The binder covers a mostly nonpolar surface on a bacterial pyridoxamine 5'-phosphate oxidase N-terminal domain-containing protein. Leucines and an isoleucine from a helical stretch form one part of the site, a proline and phenylalanines from strands and loops form another, and several charged side chains lie among them.

Target sequence: MSKIYDFLTEAKFFFIATNDGDQPKLRPFGSHIEMDGKIMFAVGDQKAVYKQMLANPLCEIAACKPDGVWLRYTGKIVFDDEPEYLEAMYATSPLLKEIYNEKTGFKMKIFHLEDATAFIMPPIGEPEKLL

Starting sequence of the 94-residue minibinder: SNAAFEDGVEADLSKLTDLQKIVYVMIKQLRKFLKRKGLLGLYPEVKKILVKYKDDKDKLIEELSKVIARAKKNPAKYGDYYFYIMFIVAILSQ

All structures and binding effects here are model predictions, and experiments might show otherwise.

The binder's first helix lies against target Leu95, Glu98, Ile99, Thr104 and Phe106, while the loop before it reaches target Lys103. Its fourth helix covers target Lys12, Phe13, Pro28 and Gly30 and also meets target Leu95, Leu96 and Ile99. Every mutation is in the binder, and each trial builds on the best design so far, initially the starting sequence.

Trial 1 changes aspartate 18 to glutamine in the first helix, where the aspartate rests against target Phe106. The takeaway is that predicted binding deteriorates sharply, and the mutation is dropped. The variant has no reliable placement on the target, so contacts cannot explain the loss.

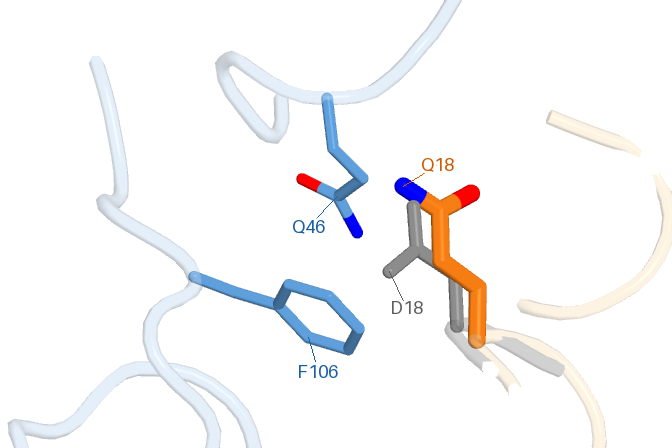
Aspartate 18 to glutamine, with the old side chain gray, the new one orange, and target Gln46 and Phe106 blue. These views use one predicted model apiece and draw its polar contacts as dashes; the text follows the consensus of the predictions, so the two can differ.

Trial 2 combines glutamate 10 to aspartate with phenylalanine 87 to valine. Binder Glu10, in a loop, forms a salt bridge with target Lys103, and binder Phe87, in the fourth helix, touches target Phe13, Gly30, Leu95 and Leu96. The variant is predicted to engage the target less strongly than the starting design and is set aside. The aspartate keeps the salt bridge, but the valine reaches only target Phe13. Binder Val25 loses target Ile99, while binder Met26 picks up target Leu95 and Ile99. Thinner packing at position 87 may contribute, though neither mutation is isolated.

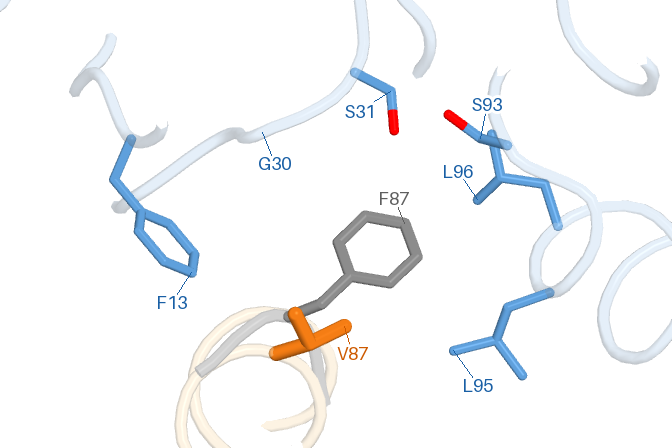
Phenylalanine 87 to valine, with target Phe13, Gly30, Ser31, Ser93, Leu95 and Leu96.

Trial 3 changes phenylalanine 87 to isoleucine, replacing the same ring between target Phe13 and the two leucines. The variant shows greatly reduced predicted binding and is discarded. No dependable bound arrangement emerges, which suggests that a smaller, branched side chain cannot stand in for the ring, at least in the starting design.

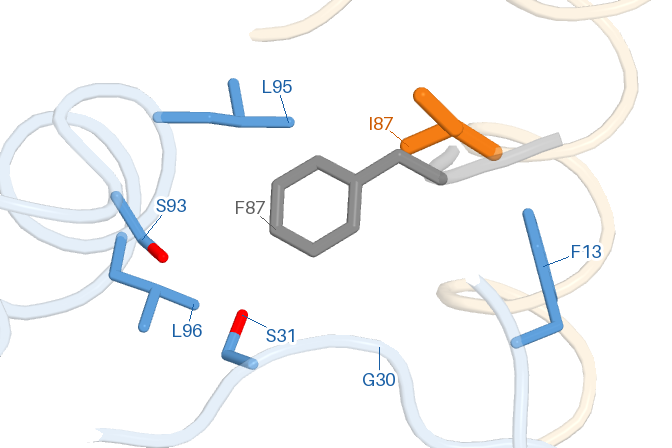
Phenylalanine 87 to isoleucine, with target Phe13, Gly30, Ser31, Ser93, Leu95 and Leu96.

Trial 4 pairs isoleucine 22 to glutamine with glutamine 29 to lysine, both in the first helix. Binder Ile22 touches target Phe106, and binder Gln29 touches target Leu95 and Glu98. Here computed binding deteriorates severely, and neither mutation is kept. The variant's position on the target is uncertain. Putting a polar amide beside an aromatic ring could cost hydrophobic contact, but the lysine may share the blame.

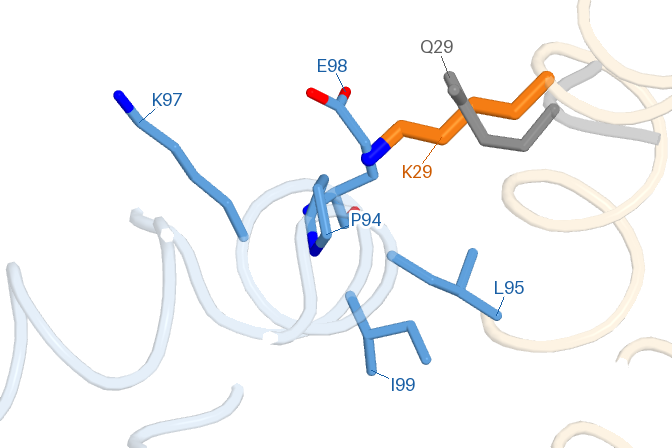
Glutamine 29 to lysine, laid onto the earlier design's pose, with target Pro94, Leu95, Lys97, Glu98 and Ile99.

Trial 5 changes glutamine 29 to glutamate, beside target Leu95 and Glu98, and serine 93 to alanine, where the fourth helix meets target Pro28. The variant is expected to engage the target about as strongly as the starting design, which stays in place. Both positions keep their partners, and binder Ile91 adds target Leu96. The new glutamate sits near the like charge of target Glu98, so any repulsion seems small or offset.

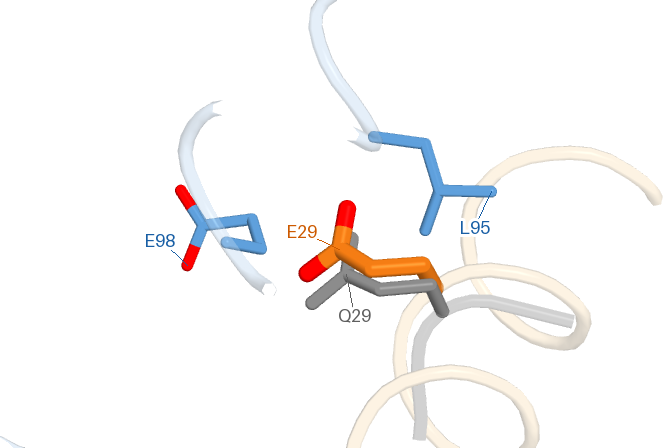
Glutamine 29 to glutamate, with target Leu95 and Glu98.

Trial 6 changes alanine 90 to valine in the fourth helix, where the alanine's methyl group meets target Phe13 and Pro28. The variant shows improved predicted binding and becomes the best design so far. Valine keeps both contacts and also reaches target Phe29. Its two extra carbons probably fill spare room against this nonpolar patch.

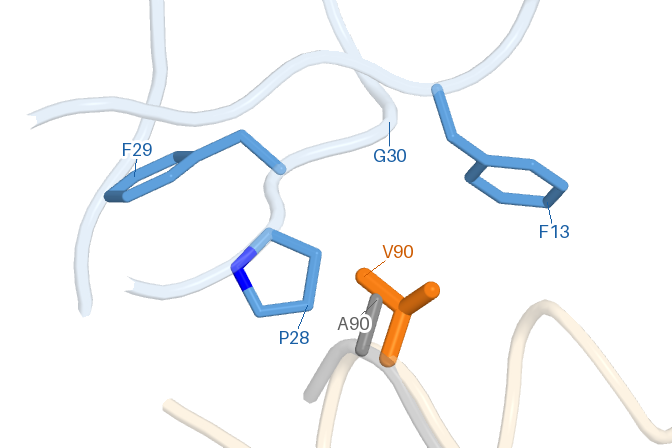
Alanine 90 to valine, with target Phe13, Pro28, Phe29 and Gly30.

Trial 7 combines isoleucine 88 to methionine with serine 93 to alanine. Binder Ile88 only grazes target Leu95, and binder Ser93 lies against target Pro28. The upshot is that modelled binding improves, and both mutations are carried forward. The methionine remains marginal and the alanine stays on the proline, so the contact changes lie elsewhere.

Binder Phe87 gains target Ser93, and binder Ile22 settles against target Phe106. Binder Gln94 moves a hydrogen bond from the backbone of target Pro28 to that of target Ala42 and leaves target Lys47, while binder Phe83 leaves target Phe13. Both new residues favor helices and may subtly reseat the fourth helix, but the credit cannot be divided.

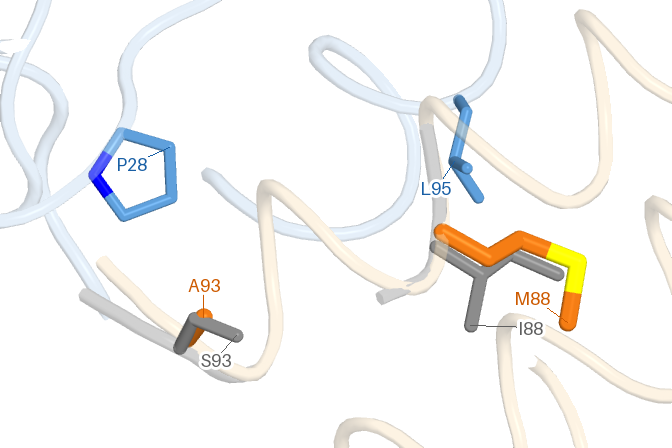
Serine 93 to alanine and isoleucine 88 to methionine, with target Pro28 and Leu95.

Trial 8 changes aspartate 18 to proline, against target Phe106, and valine 25 to isoleucine, against target Glu98 and Ile99. The variant is predicted to engage the target about as strongly as the best design so far and is not adopted. Both positions keep their contacts. Proline is often tolerated near the start of a helix, and the aspartate's charge appears dispensable in this setting.

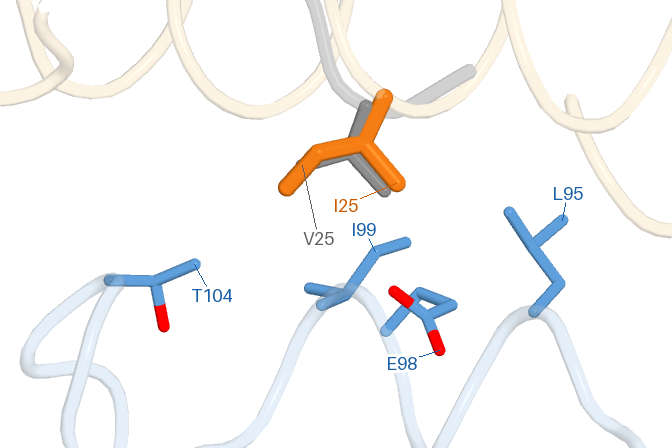
Valine 25 to isoleucine, with target Leu95, Glu98, Ile99 and Thr104.

Trial 9 pairs tyrosine 84 to asparagine with leucine 92 to histidine. These fourth-helix residues only brush target Leu95 and Lys47, respectively. The variant shows much weaker computed binding and is dropped. The asparagine has no lasting contact, the histidine meets target Ile99, and the binder shifts. Binder Val25, Phe83 and Met86 lose target Ile99, Lys12 and Phe13, respectively, while binder Met26 gains target Leu95. One or both original residues may support the binder's own packing.

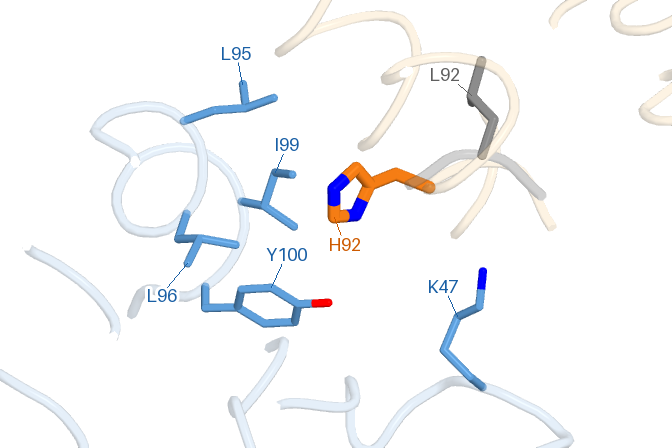
Leucine 92 to histidine, with target Lys47, Leu95, Leu96, Ile99 and Tyr100.

Trial 10 changes asparagine 74 to aspartate, at a loop position with no consistent target contact, and phenylalanine 83 to tyrosine, against target Lys12. For this pair, predicted binding holds steady, and neither is retained. The aspartate stays off the target and the tyrosine keeps the lysine contact, so the interface seems little disturbed.

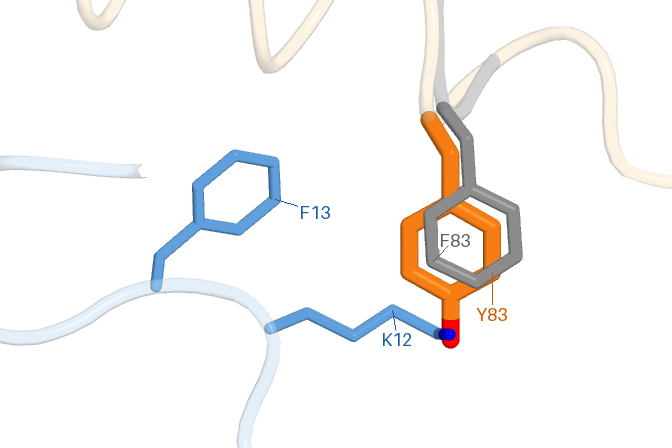
Phenylalanine 83 to tyrosine, with target Lys12 and Phe13.

Trial 11 makes the phenylalanine 83 to tyrosine mutation alone, again beside target Lys12. In the model, the variant engages the target about as strongly as the best design so far, which stands. The ring still lies against the lysine, and the added hydroxyl apparently contributes little.

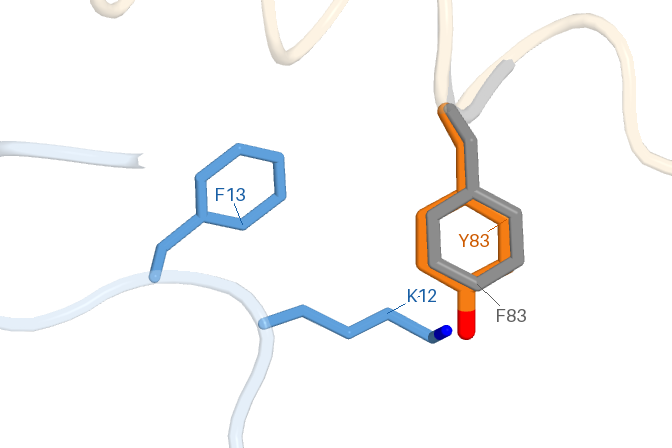
Phenylalanine 83 to tyrosine, beside target Lys12 and Phe13.

Trial 12 joins phenylalanine 83 to tyrosine with phenylalanine 87 to isoleucine. The first ring touches target Lys12, and the second touches target Phe13, Gly30, Ser93, Leu95 and Leu96. The variant shows essentially unchanged predicted binding and is not taken forward. The isoleucine makes only glancing contacts, while the tyrosine covers target Lys12 and Phe13. The same isoleucine is very costly in trial 3, so the tyrosine or the mutations adopted since may reduce reliance on position 87.

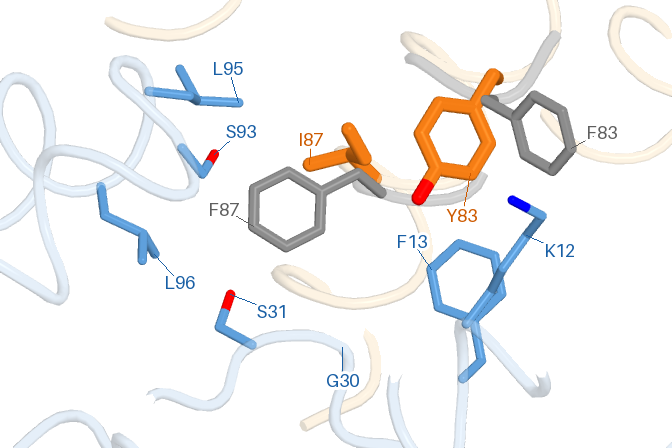
Phenylalanine 87 to isoleucine and phenylalanine 83 to tyrosine, with target Lys12, Phe13, Gly30, Ser93, Leu95 and Leu96.

Trial 13 combines aspartate 18 to histidine with isoleucine 22 to alanine. Both original residues touch target Phe106, and the isoleucine also meets target Ile99. The result is that expected binding deteriorates steeply, and the pair is rejected. The histidine keeps its contact, but the alanine falls short of the target, and binder Gln94 loses its hold on target Ala42 and Val43. Together with trial 4, this points to a need for nonpolar bulk at position 22, though neither trial isolates it.

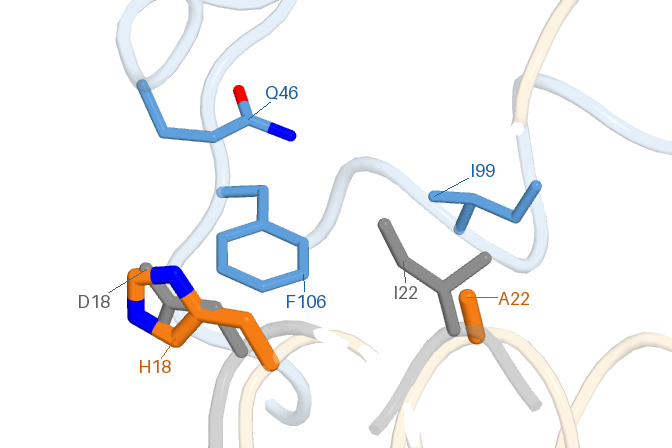
Aspartate 18 to histidine and isoleucine 22 to alanine, with target Gln46, Ile99 and Phe106.

Trial 14 changes alanine 93 to leucine, against target Pro28. The variant is computed to engage the target about as strongly as the best design so far, so alanine stays. Leucine still touches only the proline, and its extra bulk seems to find nothing more to cover. Elsewhere, binder Phe83 gains target Phe13 and binder Ile22 loses target Phe106.

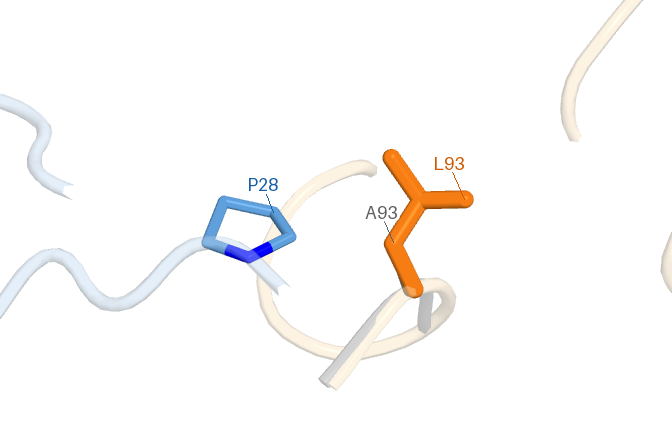
Alanine 93 to leucine, with target Pro28.

Trial 15 pairs glutamine 29 to methionine with isoleucine 68 to alanine. Binder Gln29 lies on target Leu95 and Glu98, while binder Ile68, in the third helix, has no regular target partner. The variant shows improved modelled binding, and both mutations join the best design so far. Methionine keeps the glutamine's contacts and adds target Pro94, and binder Phe83 regains target Phe13. A flexible nonpolar chain plausibly suits the proline and leucine better than an amide does, although an indirect effect of the alanine cannot be excluded.

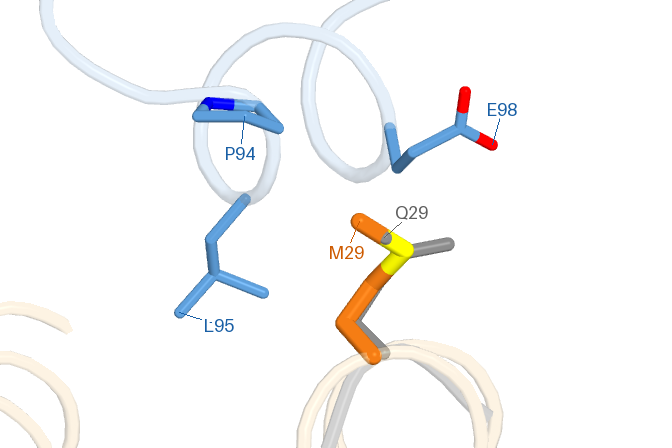
Glutamine 29 to methionine, with target Pro94, Leu95 and Glu98.

Trial 16 changes methionine 29 to isoleucine and valine 90 to methionine. Binder Met29 touches target Pro94, Leu95 and Glu98, and binder Val90 touches target Phe13, Pro28 and Phe29. The takeaway is that predicted binding deteriorates greatly, so neither is kept. Position 29 loses target Pro94, while position 90 extends to target Gly30. Binder Phe83 and Phe87 both lose target Phe13, and binder Ile22 loses target Ile99. The longer side chain at position 90 may crowd its neighbors off the surface.

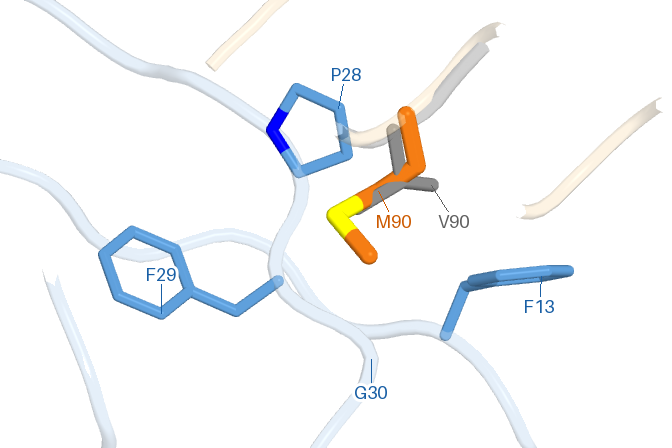
Valine 90 to methionine, with target Phe13, Pro28, Phe29 and Gly30.

Trial 17 combines aspartate 18 to alanine, at target Phe106, with phenylalanine 87 to methionine, at target Phe13, Gly30, Ser93, Leu95 and Leu96. The variant is predicted to engage the target less strongly than the best design so far and is set aside. The alanine keeps its contact, but the methionine retains only target Phe13 and Gly30. That loss may matter, yet trial 12 tolerates even less contact here, so packing alone does not explain the result.

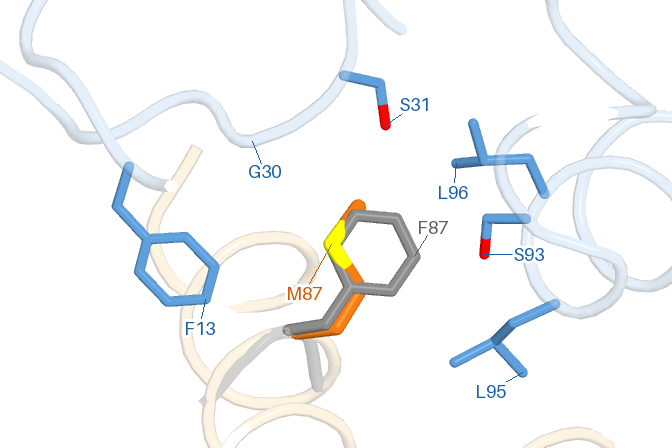
Phenylalanine 87 to methionine, with target Phe13, Gly30, Ser31, Ser93, Leu95 and Leu96.

Trial 18 changes valine 90 to isoleucine, against target Phe13, Pro28 and Phe29. The variant shows reduced computed binding, and valine stays. Isoleucine adds target Gly30, but binder Phe87 loses target Phe13, binder Ile91 loses target Leu96, and binder Gln94 loses a hydrogen bond to the backbone of target Gly44. One extra carbon appears to overfill the space.

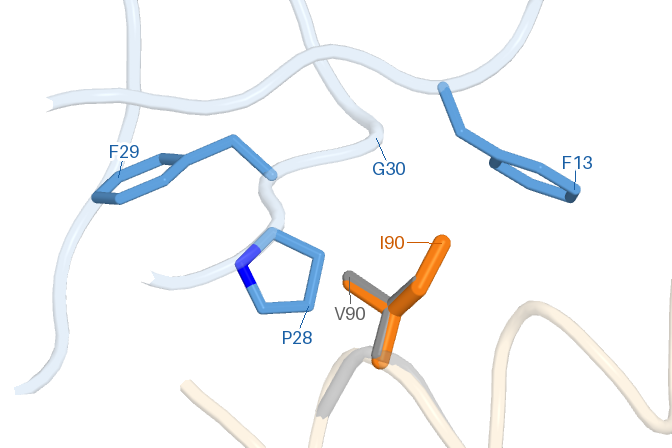
Valine 90 to isoleucine, with target Phe13, Pro28, Phe29 and Gly30.

Trial 19 pairs methionine 29 to glutamate with phenylalanine 87 to glutamate. The methionine covers target Pro94, Leu95 and Glu98, and the ring spans from target Phe13 and Gly30 to target Ser93, Leu95 and Leu96. Predicted binding holds about steady, and the best design so far is unchanged. Binder Glu29 loses the proline and sits near the like charge of target Glu98. Binder Glu87 touches target Leu95 and hydrogen bonds to target Ser93. That bond may offset some lost packing, but the contacts do not fully account for the tolerance.

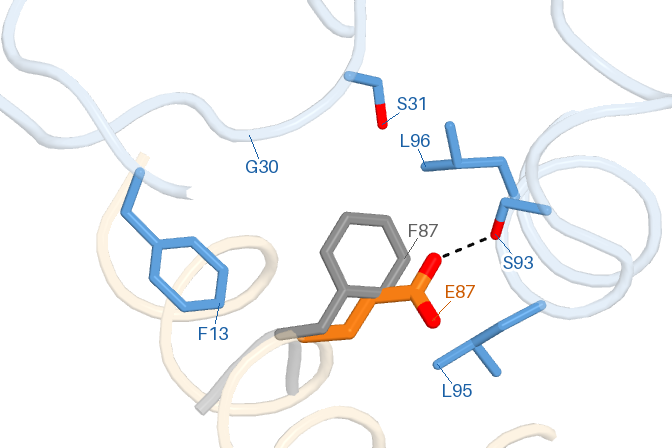
Phenylalanine 87 to glutamate, with target Phe13, Gly30, Ser31, Ser93, Leu95 and Leu96.

The best design overall comes from trial 15. It carries glutamine 29 to methionine, isoleucine 68 to alanine, isoleucine 88 to methionine, alanine 90 to valine and serine 93 to alanine. Its predicted binding is far better than that of the starting design, and its interface is modelled with confidence.

Final sequence: SNAAFEDGVEADLSKLTDLQKIVYVMIKMLRKFLKRKGLLGLYPEVKKILVKYKDDKDKLIEELSKVAARAKKNPAKYGDYYFYIMFMVVILAQ

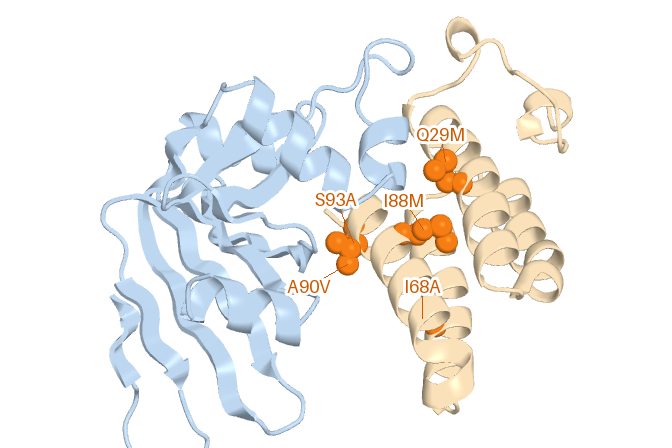
The whole final complex, with the target pale blue, the binder pale orange, and side chains that differ from the start as orange spheres.

The predictions favor a binder that lays closely fitted nonpolar side chains from two helices across this site. The clearest preference is at binder position 90, over target Phe13, Pro28 and Phe29, where valine does better than either alanine or isoleucine. On the first helix, they favor isoleucine at position 22, against target Ile99 and Phe106, and methionine at position 29, against target Pro94 and Leu95, though both conclusions rest on paired mutations. Binder Met86 and Ile91 supply further nonpolar contact, and binder Lys21 and Gln94 hydrogen bond to the target backbone, but alternatives to these four are untested.

Phenylalanine is the safest choice at binder position 87, where it bridges target Phe13 and the leucines, although isoleucine and glutamate are tolerated in particular combinations. Binder position 83 accepts phenylalanine or tyrosine, and position 93 accepts alanine or leucine. The predictions argue against side chains larger than valine at position 90, small or polar ones at position 22, glutamine at position 18, and joint polar replacement of binder Tyr84 and Leu92, even though those two hardly touch the target.